User: What surface does this binder cover on its target, a gamma-glutamylcyclotransferase from Paracoccaceae?

Target: MARFYFAYGSNLLTERLAARCPGARLVGGAWLADHVVAFAKRGWMDGSGKATVLPRPGAVAPGVVYELAEGEFATLDAIEGVGRGCDRIDGVQVGAWRASLYVATAPETGCRPFDWYKALILAGAAQHGLDPAGFASLRAAPHDVDRDATRTGRIAALEALRAAGFHDWESLLA

Starting binder: MKKKLKKLSKKEFEKEFEELAKFFGKEYFKLTKLMKKKGFSEEELEIFDEFYADLVIDFFENFVKDWEEGQ

Backbone model:
Amino acid sequence: MARFYFAYGSNLLTERLAARCPGARLVGGAWLADHVVAFAKRGWMDGSGKATVLPRPGAVAPGVVYELAEGEFATLDAIEGVGRGCDRIDGVQVGAWRASLYVATAPETGCRPFDWYKALILAGAAQHGLDPAGFASLRAAPHDVDRDATRTGRIAALEALRAAGFHDWESLLA
Amino acid sequence: MKKKLKKLSKKEFEKEFEELAKFFGKEYFKLTKLMKKKGFSEEELEIFDEFYADLVIDFFENFVKDWEEGQ
Repeated sequence: MARFYFAYGSNLLTERLAARCPGARLVGGAWLADHVVAFAKRGWMDGSGKATVLPRPGAVAPGVVYELAEGEFATLDAIEGVGRGCDRIDGVQVGAWRASLYVATAPETGCRPFDWYKALILAGAAQHGLDPAGFASLRAAPHDVDRDATRTGRIAALEALRAAGFHDWESLLA
Repeated sequence: MKKKLKKLSKKEFEKEFEELAKFFGKEYFKLTKLMKKKGFSEEELEIFDEFYADLVIDFFENFVKDWEEGQ
């Protein structure tokens, strides 16, 4: 049974999601009311900052909605670290859809994303024509330059960015 | 597998994890596409979907737990 998934982080870039969930189908842009996006989820494998939503009355968290099957959600749960600092919350009203999304269970201050992770978000926003103003805070947030060319997460991110046509991905961070 | 998994560095574990995640996603897509082509009903696909999801969840819970216990 297909369900809706609201993506507001690295999976904004369709090629990023499709690498793990090839059956994913983009539905459209949407907004999560009364939330803001922040790099406040500590990555359980690499310790870097990942995106989460945080309650913020009056704010909106921009994103896109995909359609996924339950079997694809299972893989995505593992990737997102469900049970390891992250929960999947189902049945959330996001624009016109009832969708699932992932949320940090214990948000942390002071996390910094890697440059390539931030680039995935900014590339996804550009890919779907999302309003740049909605990403100004994330763009301004500090990041770490990841020089490890052998890091799996970096290799996968660059592969997705390239597949989406973002060959000069570092320019997205300027 | 358990002995080798427990000895993986964090970097090696991340690589294996990513490869397995891609494998499960790719296989799910291929299998469900084939089942649709062979005329399986939506109800039959839903049963498979739930079974496959449970299998993946169980696999990764054990995969990660076993690695952590060896660190």

Reply: Its two helices cover the target's helical stretch from Glu70 to Ile79, the Trp44–Met45 loop, and patches around Arg20 and Thr152. Every structure and outcome here is computed rather than measured.

User: What would you expect from giving the binder histidine in place of Lys11, leucine in place of Ala53 and leucine in place of Val64?

Reply: Expect much weaker binding. The model finds no reliable placement, so the cause is unclear, but histidine would probably forfeit Lys11's salt bridge to target Asp148.

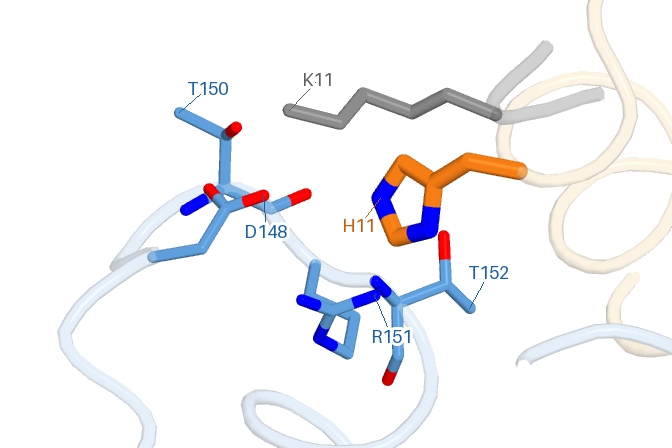
Histidine in place of Lys11, overlaid on the earlier pose near Asp148 and Thr150, with old side chains gray, new ones orange and target residues blue. The close-ups each come from a single predicted structure, whose polar contacts are dashed; some don't hold up in repeat predictions, and the text doesn't count them.

User: Does lysine in place of Phe29, with glutamate for Asp58, glycine for Val64 and isoleucine for Lys65, weaken the interaction?

Reply: Yes, sharply, by prediction, and no dependable pose emerges. Glycine may loosen the second helix, and it removes the side chain that meets target Trp44 and Arg84.

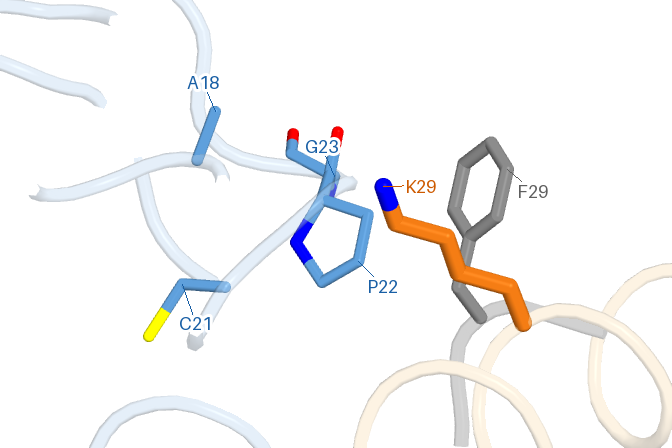
Lysine in place of Phe29, overlaid on the earlier pose near Pro22 and Gly23.

User: Should I expect a boost from asparagine in place of Tyr28, glutamine for Glu46, aspartate for Glu61 and phenylalanine for Val64?

Reply: No, expect a steep decline. Tyr28's ring lies against target Ala69, Gly71 and Glu72, whereas the smaller asparagine only grazes the latter two. Binder Asp49 also loses its hydrogen bond to target Met1.

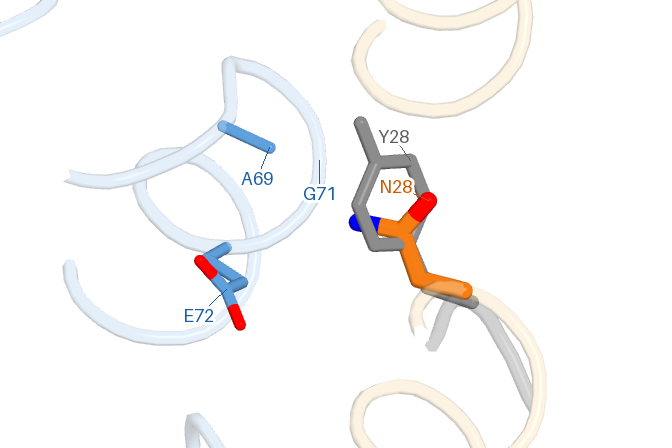
Asparagine in place of Tyr28, beside Ala69, Gly71 and Glu72.

User: Tell me if methionine in place of Glu18, leucine for Lys22, alanine for Phe29 and glutamate for Asp58 compromise binding.

Reply: They don't; predicted binding strengthens, making this the current lead. The first helix gives up salt bridges to target Arg20 and Glu159, but Met18 reaches target Ile79 and Leu22 rests against Arg20. Burying nonpolar surface may be worth more than those charge pairs. Ala29 still touches target Pro22, while Glu58 makes no lasting contact.

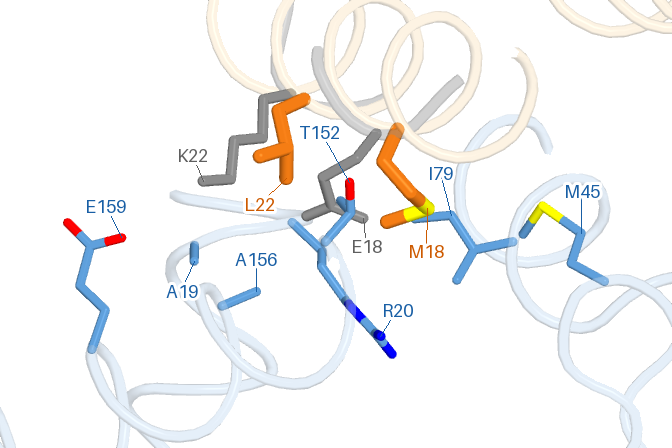
Methionine in place of Glu18 and leucine in place of Lys22, near Arg20, Ile79 and Thr152.

User: Tighter or looser with aspartate in place of Lys11, phenylalanine for Ala53 and methionine for Ile57?

Reply: Much looser, the model predicts. Reversing position 11's charge removes its bonds to target Asp148 and Thr150. Both new second-helix residues reach target Asp77, but binder Asp49 loses its backbone hydrogen bonds to target Glu70 and Gly71, perhaps displaced by Phe53's bulk.

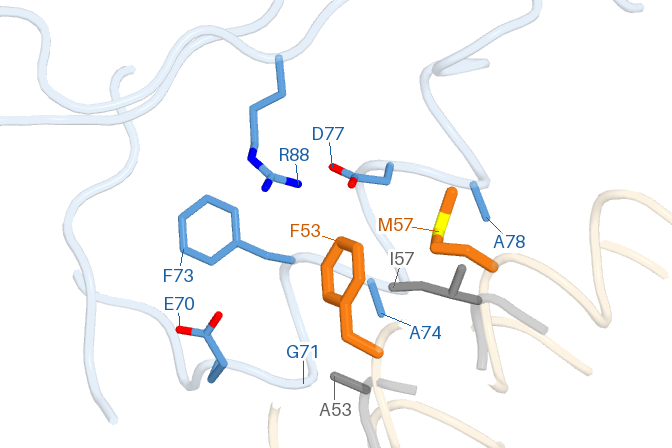
Phenylalanine in place of Ala53 and methionine in place of Ile57, near Phe73, Ala74 and Asp77.

User: What would you expect from arginine in place of Lys26, histidine for Tyr28 and threonine for Ile57?

Reply: Expect stronger binding; this becomes the current lead. His28 keeps a ring against target Gly71 and Glu72, Arg26 skims target Pro22 as lysine did, and Thr57 draws back from target Ala74. These contacts don't explain the gain.

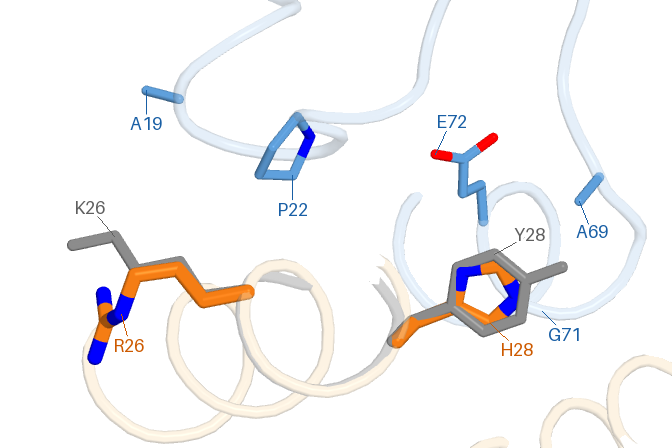
Histidine in place of Tyr28 and arginine in place of Lys26, near Pro22, Gly71 and Glu72.

User: Does glutamine in place of Leu22, with methionine for Phe60, aspartate for Glu61 and arginine for Val64, weaken the interaction?

Reply: Yes, it is predicted to. The binder adopts another pose, with Gln22 on target Trp31 and Asp61 paired with target Arg25. Arg64 may be repelled by target Arg84, which valine rests against.

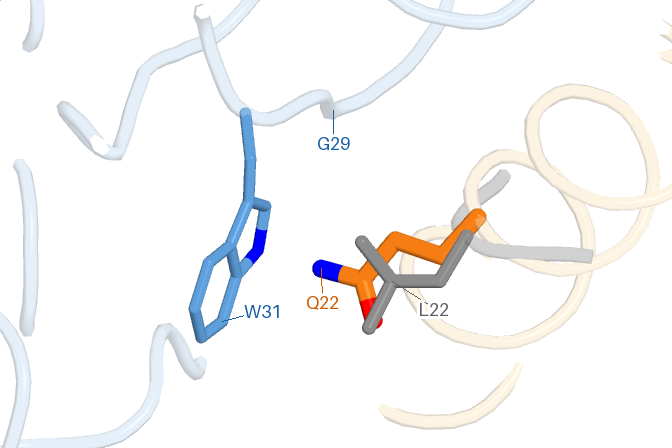
Glutamine in place of Leu22 near Gly29 and Trp31, with the old binder overlaid on the new pose.

User: Should I expect a boost from valine in place of Glu14, isoleucine for Leu22, lysine for Val56 and aspartate for Lys65?

Reply: No, expect a large decline. The binder relocates, with Val14 on target Pro107 and Lys56 paired with target Asp34. A long, charged lysine plausibly fits poorly at valine's nonpolar contact with target Ala74.

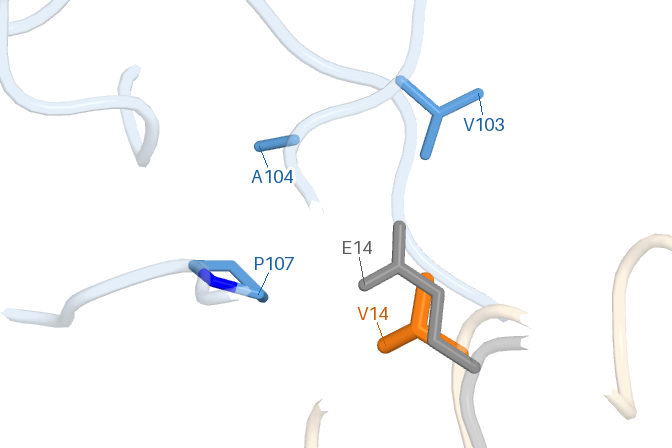
Valine in place of Glu14 near Pro107, with the old binder overlaid on the new pose.

User: Tell me if tryptophan in place of Phe13, tyrosine for Glu14, leucine for Phe24 and asparagine for Val56 compromise binding.

Reply: Yes, predicted binding suffers badly. Both new rings touch target Met45, but Asn56 only brushes target Ala74. Binder Phe17 also leaves target Ile79, and His28 leaves target Glu72, suggesting a poorer overall fit.

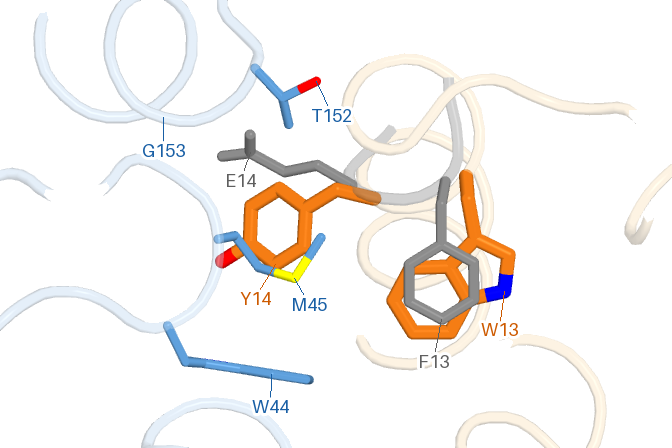
Tyrosine in place of Glu14 and tryptophan in place of Phe13, near Trp44 and Met45.

User: Tighter or looser with glutamate in place of Lys37, aspartate for Glu46 and methionine for Phe60?

Reply: Neither, by prediction, so the current lead stays. Position 37 is off the interface, and nonpolar Met60 preserves the contact with target Ala78. Asp46 adds a hydrogen bond to target Met1's backbone without evident benefit.

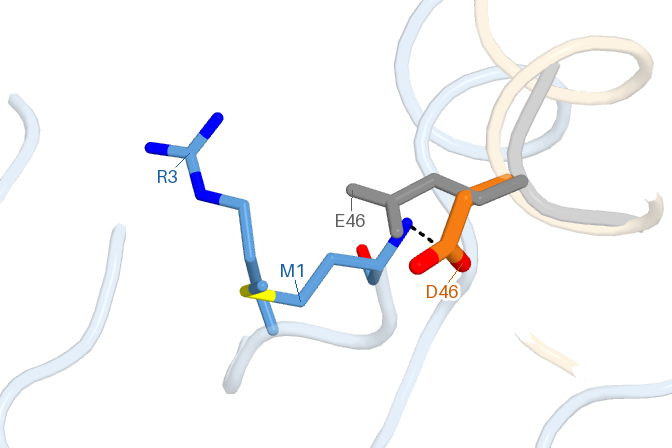
Aspartate in place of Glu46, near Met1 and Arg3.

User: What would you expect from asparagine in place of Ser9, glutamate for Leu34 and aspartate for Glu46?

Reply: Expect roughly unchanged binding. Positions 9, in a loop, and 34, in the first helix, have no steady partner either way. Asp46 again bonds to target Met1, possibly too flexible an anchor to help.

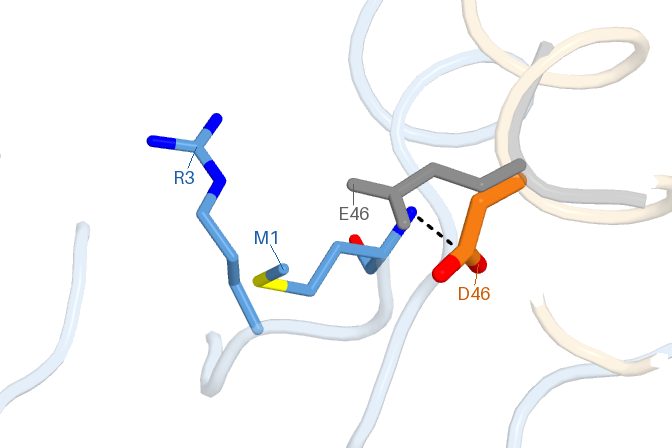
Aspartate in place of Glu46, beside Met1 and Arg3.

User: Does lysine in place of Glu14, with serine for Lys15, tyrosine for His28 and isoleucine for Val56, weaken the interaction?

Reply: Yes, greatly, in the prediction. Lys14 removes a like-charge pairing with target Asp46 and bonds to target Trp44's backbone, while Tyr28 regains target Ala69. Yet binder Lys10, Lys11 and Phe17 lose packing against target Met45, Thr150 and Ile79 respectively, which may outweigh those gains.

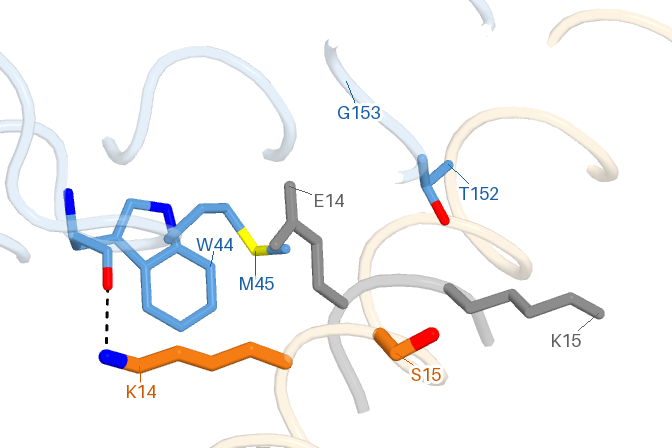
Lysine in place of Glu14 and serine in place of Lys15, near Trp44, Met45 and Thr152.

User: Should I expect a boost from asparagine in place of Leu22, histidine for Arg26, isoleucine for Ala53 and leucine for Phe60?

Reply: No, expect a severe drop, with no trustworthy pose. Ala53 sits against target Glu70, where a branched side chain may not fit.

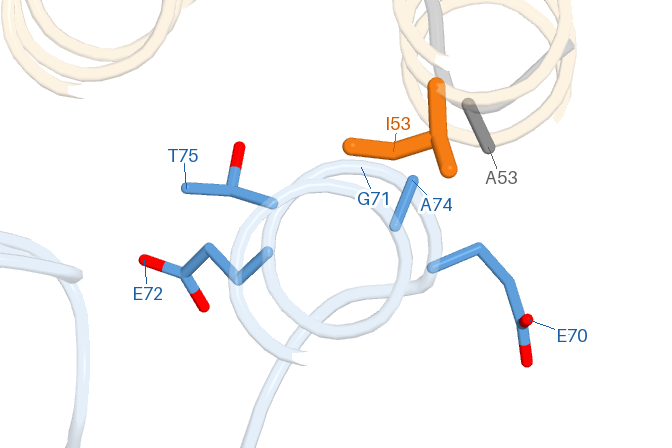
Isoleucine in place of Ala53, overlaid on the earlier pose near Glu70 and Ala74.

User: Tell me if lysine in place of Glu14, glutamate for Ala53, threonine for Glu61 and isoleucine for Glu68 compromise binding.

Reply: Yes, heavily, according to the model, which cannot settle on a placement. Glu53 would put bulk and like charge beside target Glu70, and Ile68 cannot keep the salt bridge to target Arg84.

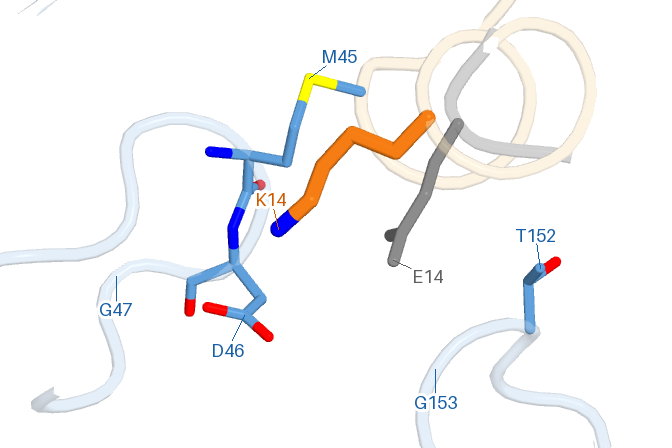
Lysine in place of Glu14, overlaid on the earlier pose near Met45 and Asp46.

User: Tighter or looser with proline in place of Lys10, aspartate for Glu46 and aspartate for Glu61?

Reply: Neither, the model suggests. Proline drops Lys10's contacts with target Trp44 and Met45, and the aspartates add little. Binder Phe13 leaves Met45, but Met18 picks it up and Glu14 bonds to target Gly153's backbone, perhaps compensating.

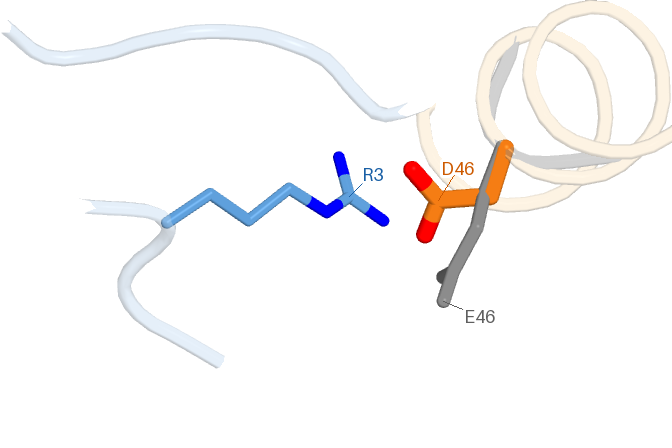
Aspartate in place of Glu46, near Arg3.

User: What would you expect from proline in place of Lys10, glutamate for Leu22, tyrosine for Ala29 and aspartate for Glu46?

Reply: Expect little change. Glu22 only grazes target Arg20, while Tyr29 covers target Pro22 and Gly23, and Asp46 bonds to target Met1. Proline may be tolerated because it sits at the first helix's start.

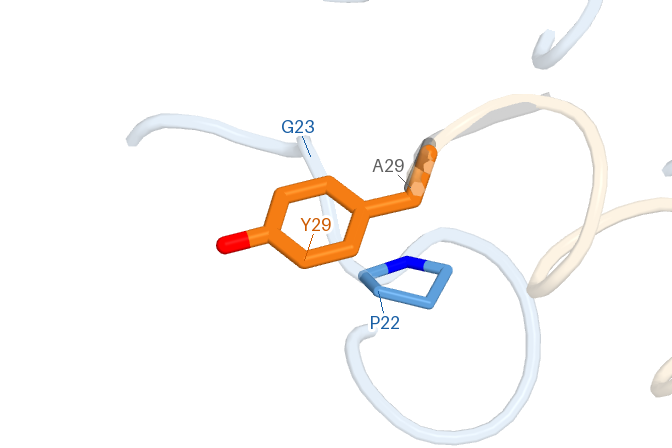
Tyrosine in place of Ala29, beside Pro22 and Gly23.

User: Does tyrosine in place of Lys10, with lysine for Glu14 and asparagine for Asp49, weaken the interaction?

Reply: Yes, the predicted loss is large. The pose shifts, and Asn49 lacks aspartate's hydrogen bonds to the target backbone at Glu70 and Gly71, where a negative charge probably suits the start of a helix. Binder Lys11 also loses target Asp148 and Thr150.

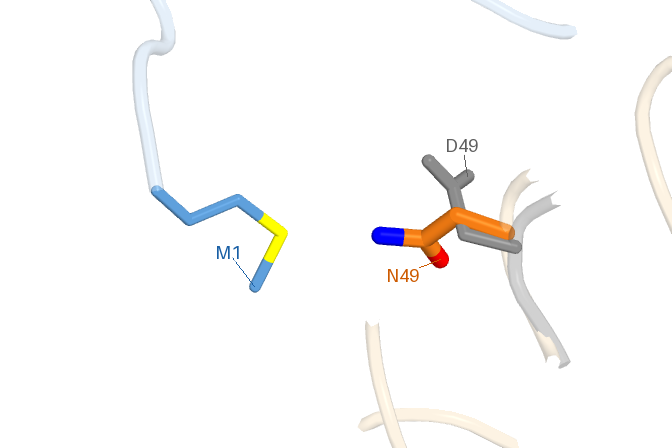
Asparagine in place of Asp49 near Met1, with the old binder overlaid on the new pose.

User: Should I expect a boost from phenylalanine in place of Leu22, leucine for Phe24, leucine for Gly25 and tyrosine for Phe60?

Reply: No, expect a marked fall. Leu25 presses on target Arg20, Pro22 and Thr75, and Tyr60 bonds to Thr75. However, binder Ala21, His28 and Ala29 lose contacts, suggesting the added bulk props the first helix away.

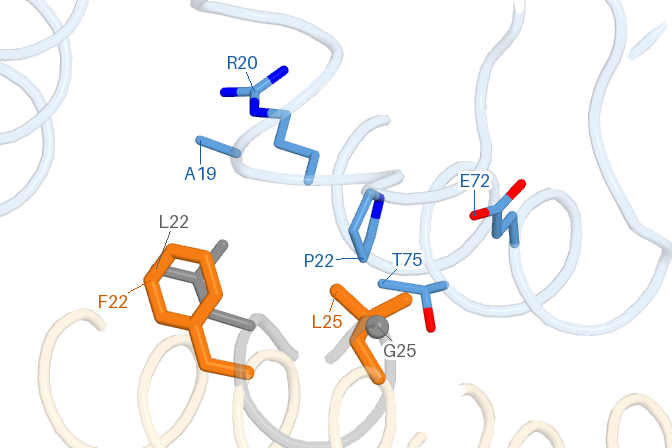
Leucine in place of Gly25 and phenylalanine in place of Leu22, near Ala19, Arg20, Pro22 and Thr75.

User: Which design comes out best?

Reply: The variant carrying Met18, Leu22, Ala29 and Glu58, plus the later Arg26, His28 and Thr57. It is predicted to bind far better than the start, with a confidently modelled interface.

Final binder: MKKKLKKLSKKEFEKEFMELALFFGREHAKLTKLMKKKGFSEEELEIFDEFYADLVTEFFENFVKDWEEGQ

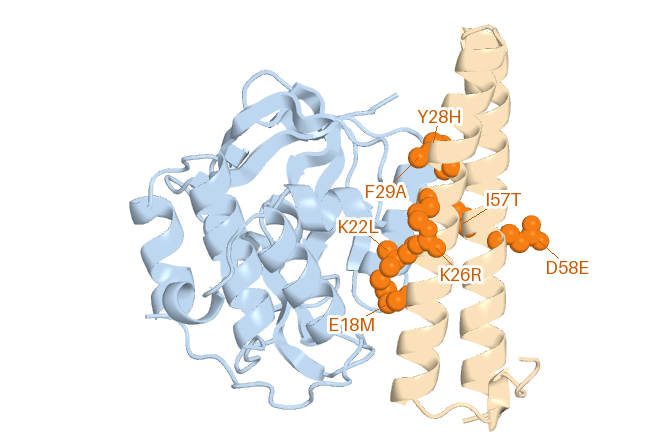
The final complex, with the target pale blue, the binder pale orange and side chains that differ from the start as orange spheres.

User: So what does this target want from a binder?

Reply: The predictions favor a nonpolar face: binder Phe13 on target Trp44 and Met45; Phe17, Met18 and Ala21 around target Ile79; Val56 on target Ala74; phenylalanine or methionine at 60 on target Ala78; and Val64 against target Trp44 and Arg84. They also favor a ring at binder position 28 and three charged anchors: Lys11 to target Asp148, Asp49 to the target backbone at Glu70 and Gly71, and Glu68 to target Arg84.

Binder positions 10, 22, 29 and 46 tolerate some variety. Avoid enlarging Gly25 or Ala53, and be wary of replacing Lys11, Glu14, Asp49, Val56 or Val64, since every variant doing so is predicted to bind more weakly. Because substitutions always come in groups, each single-position preference remains an inference.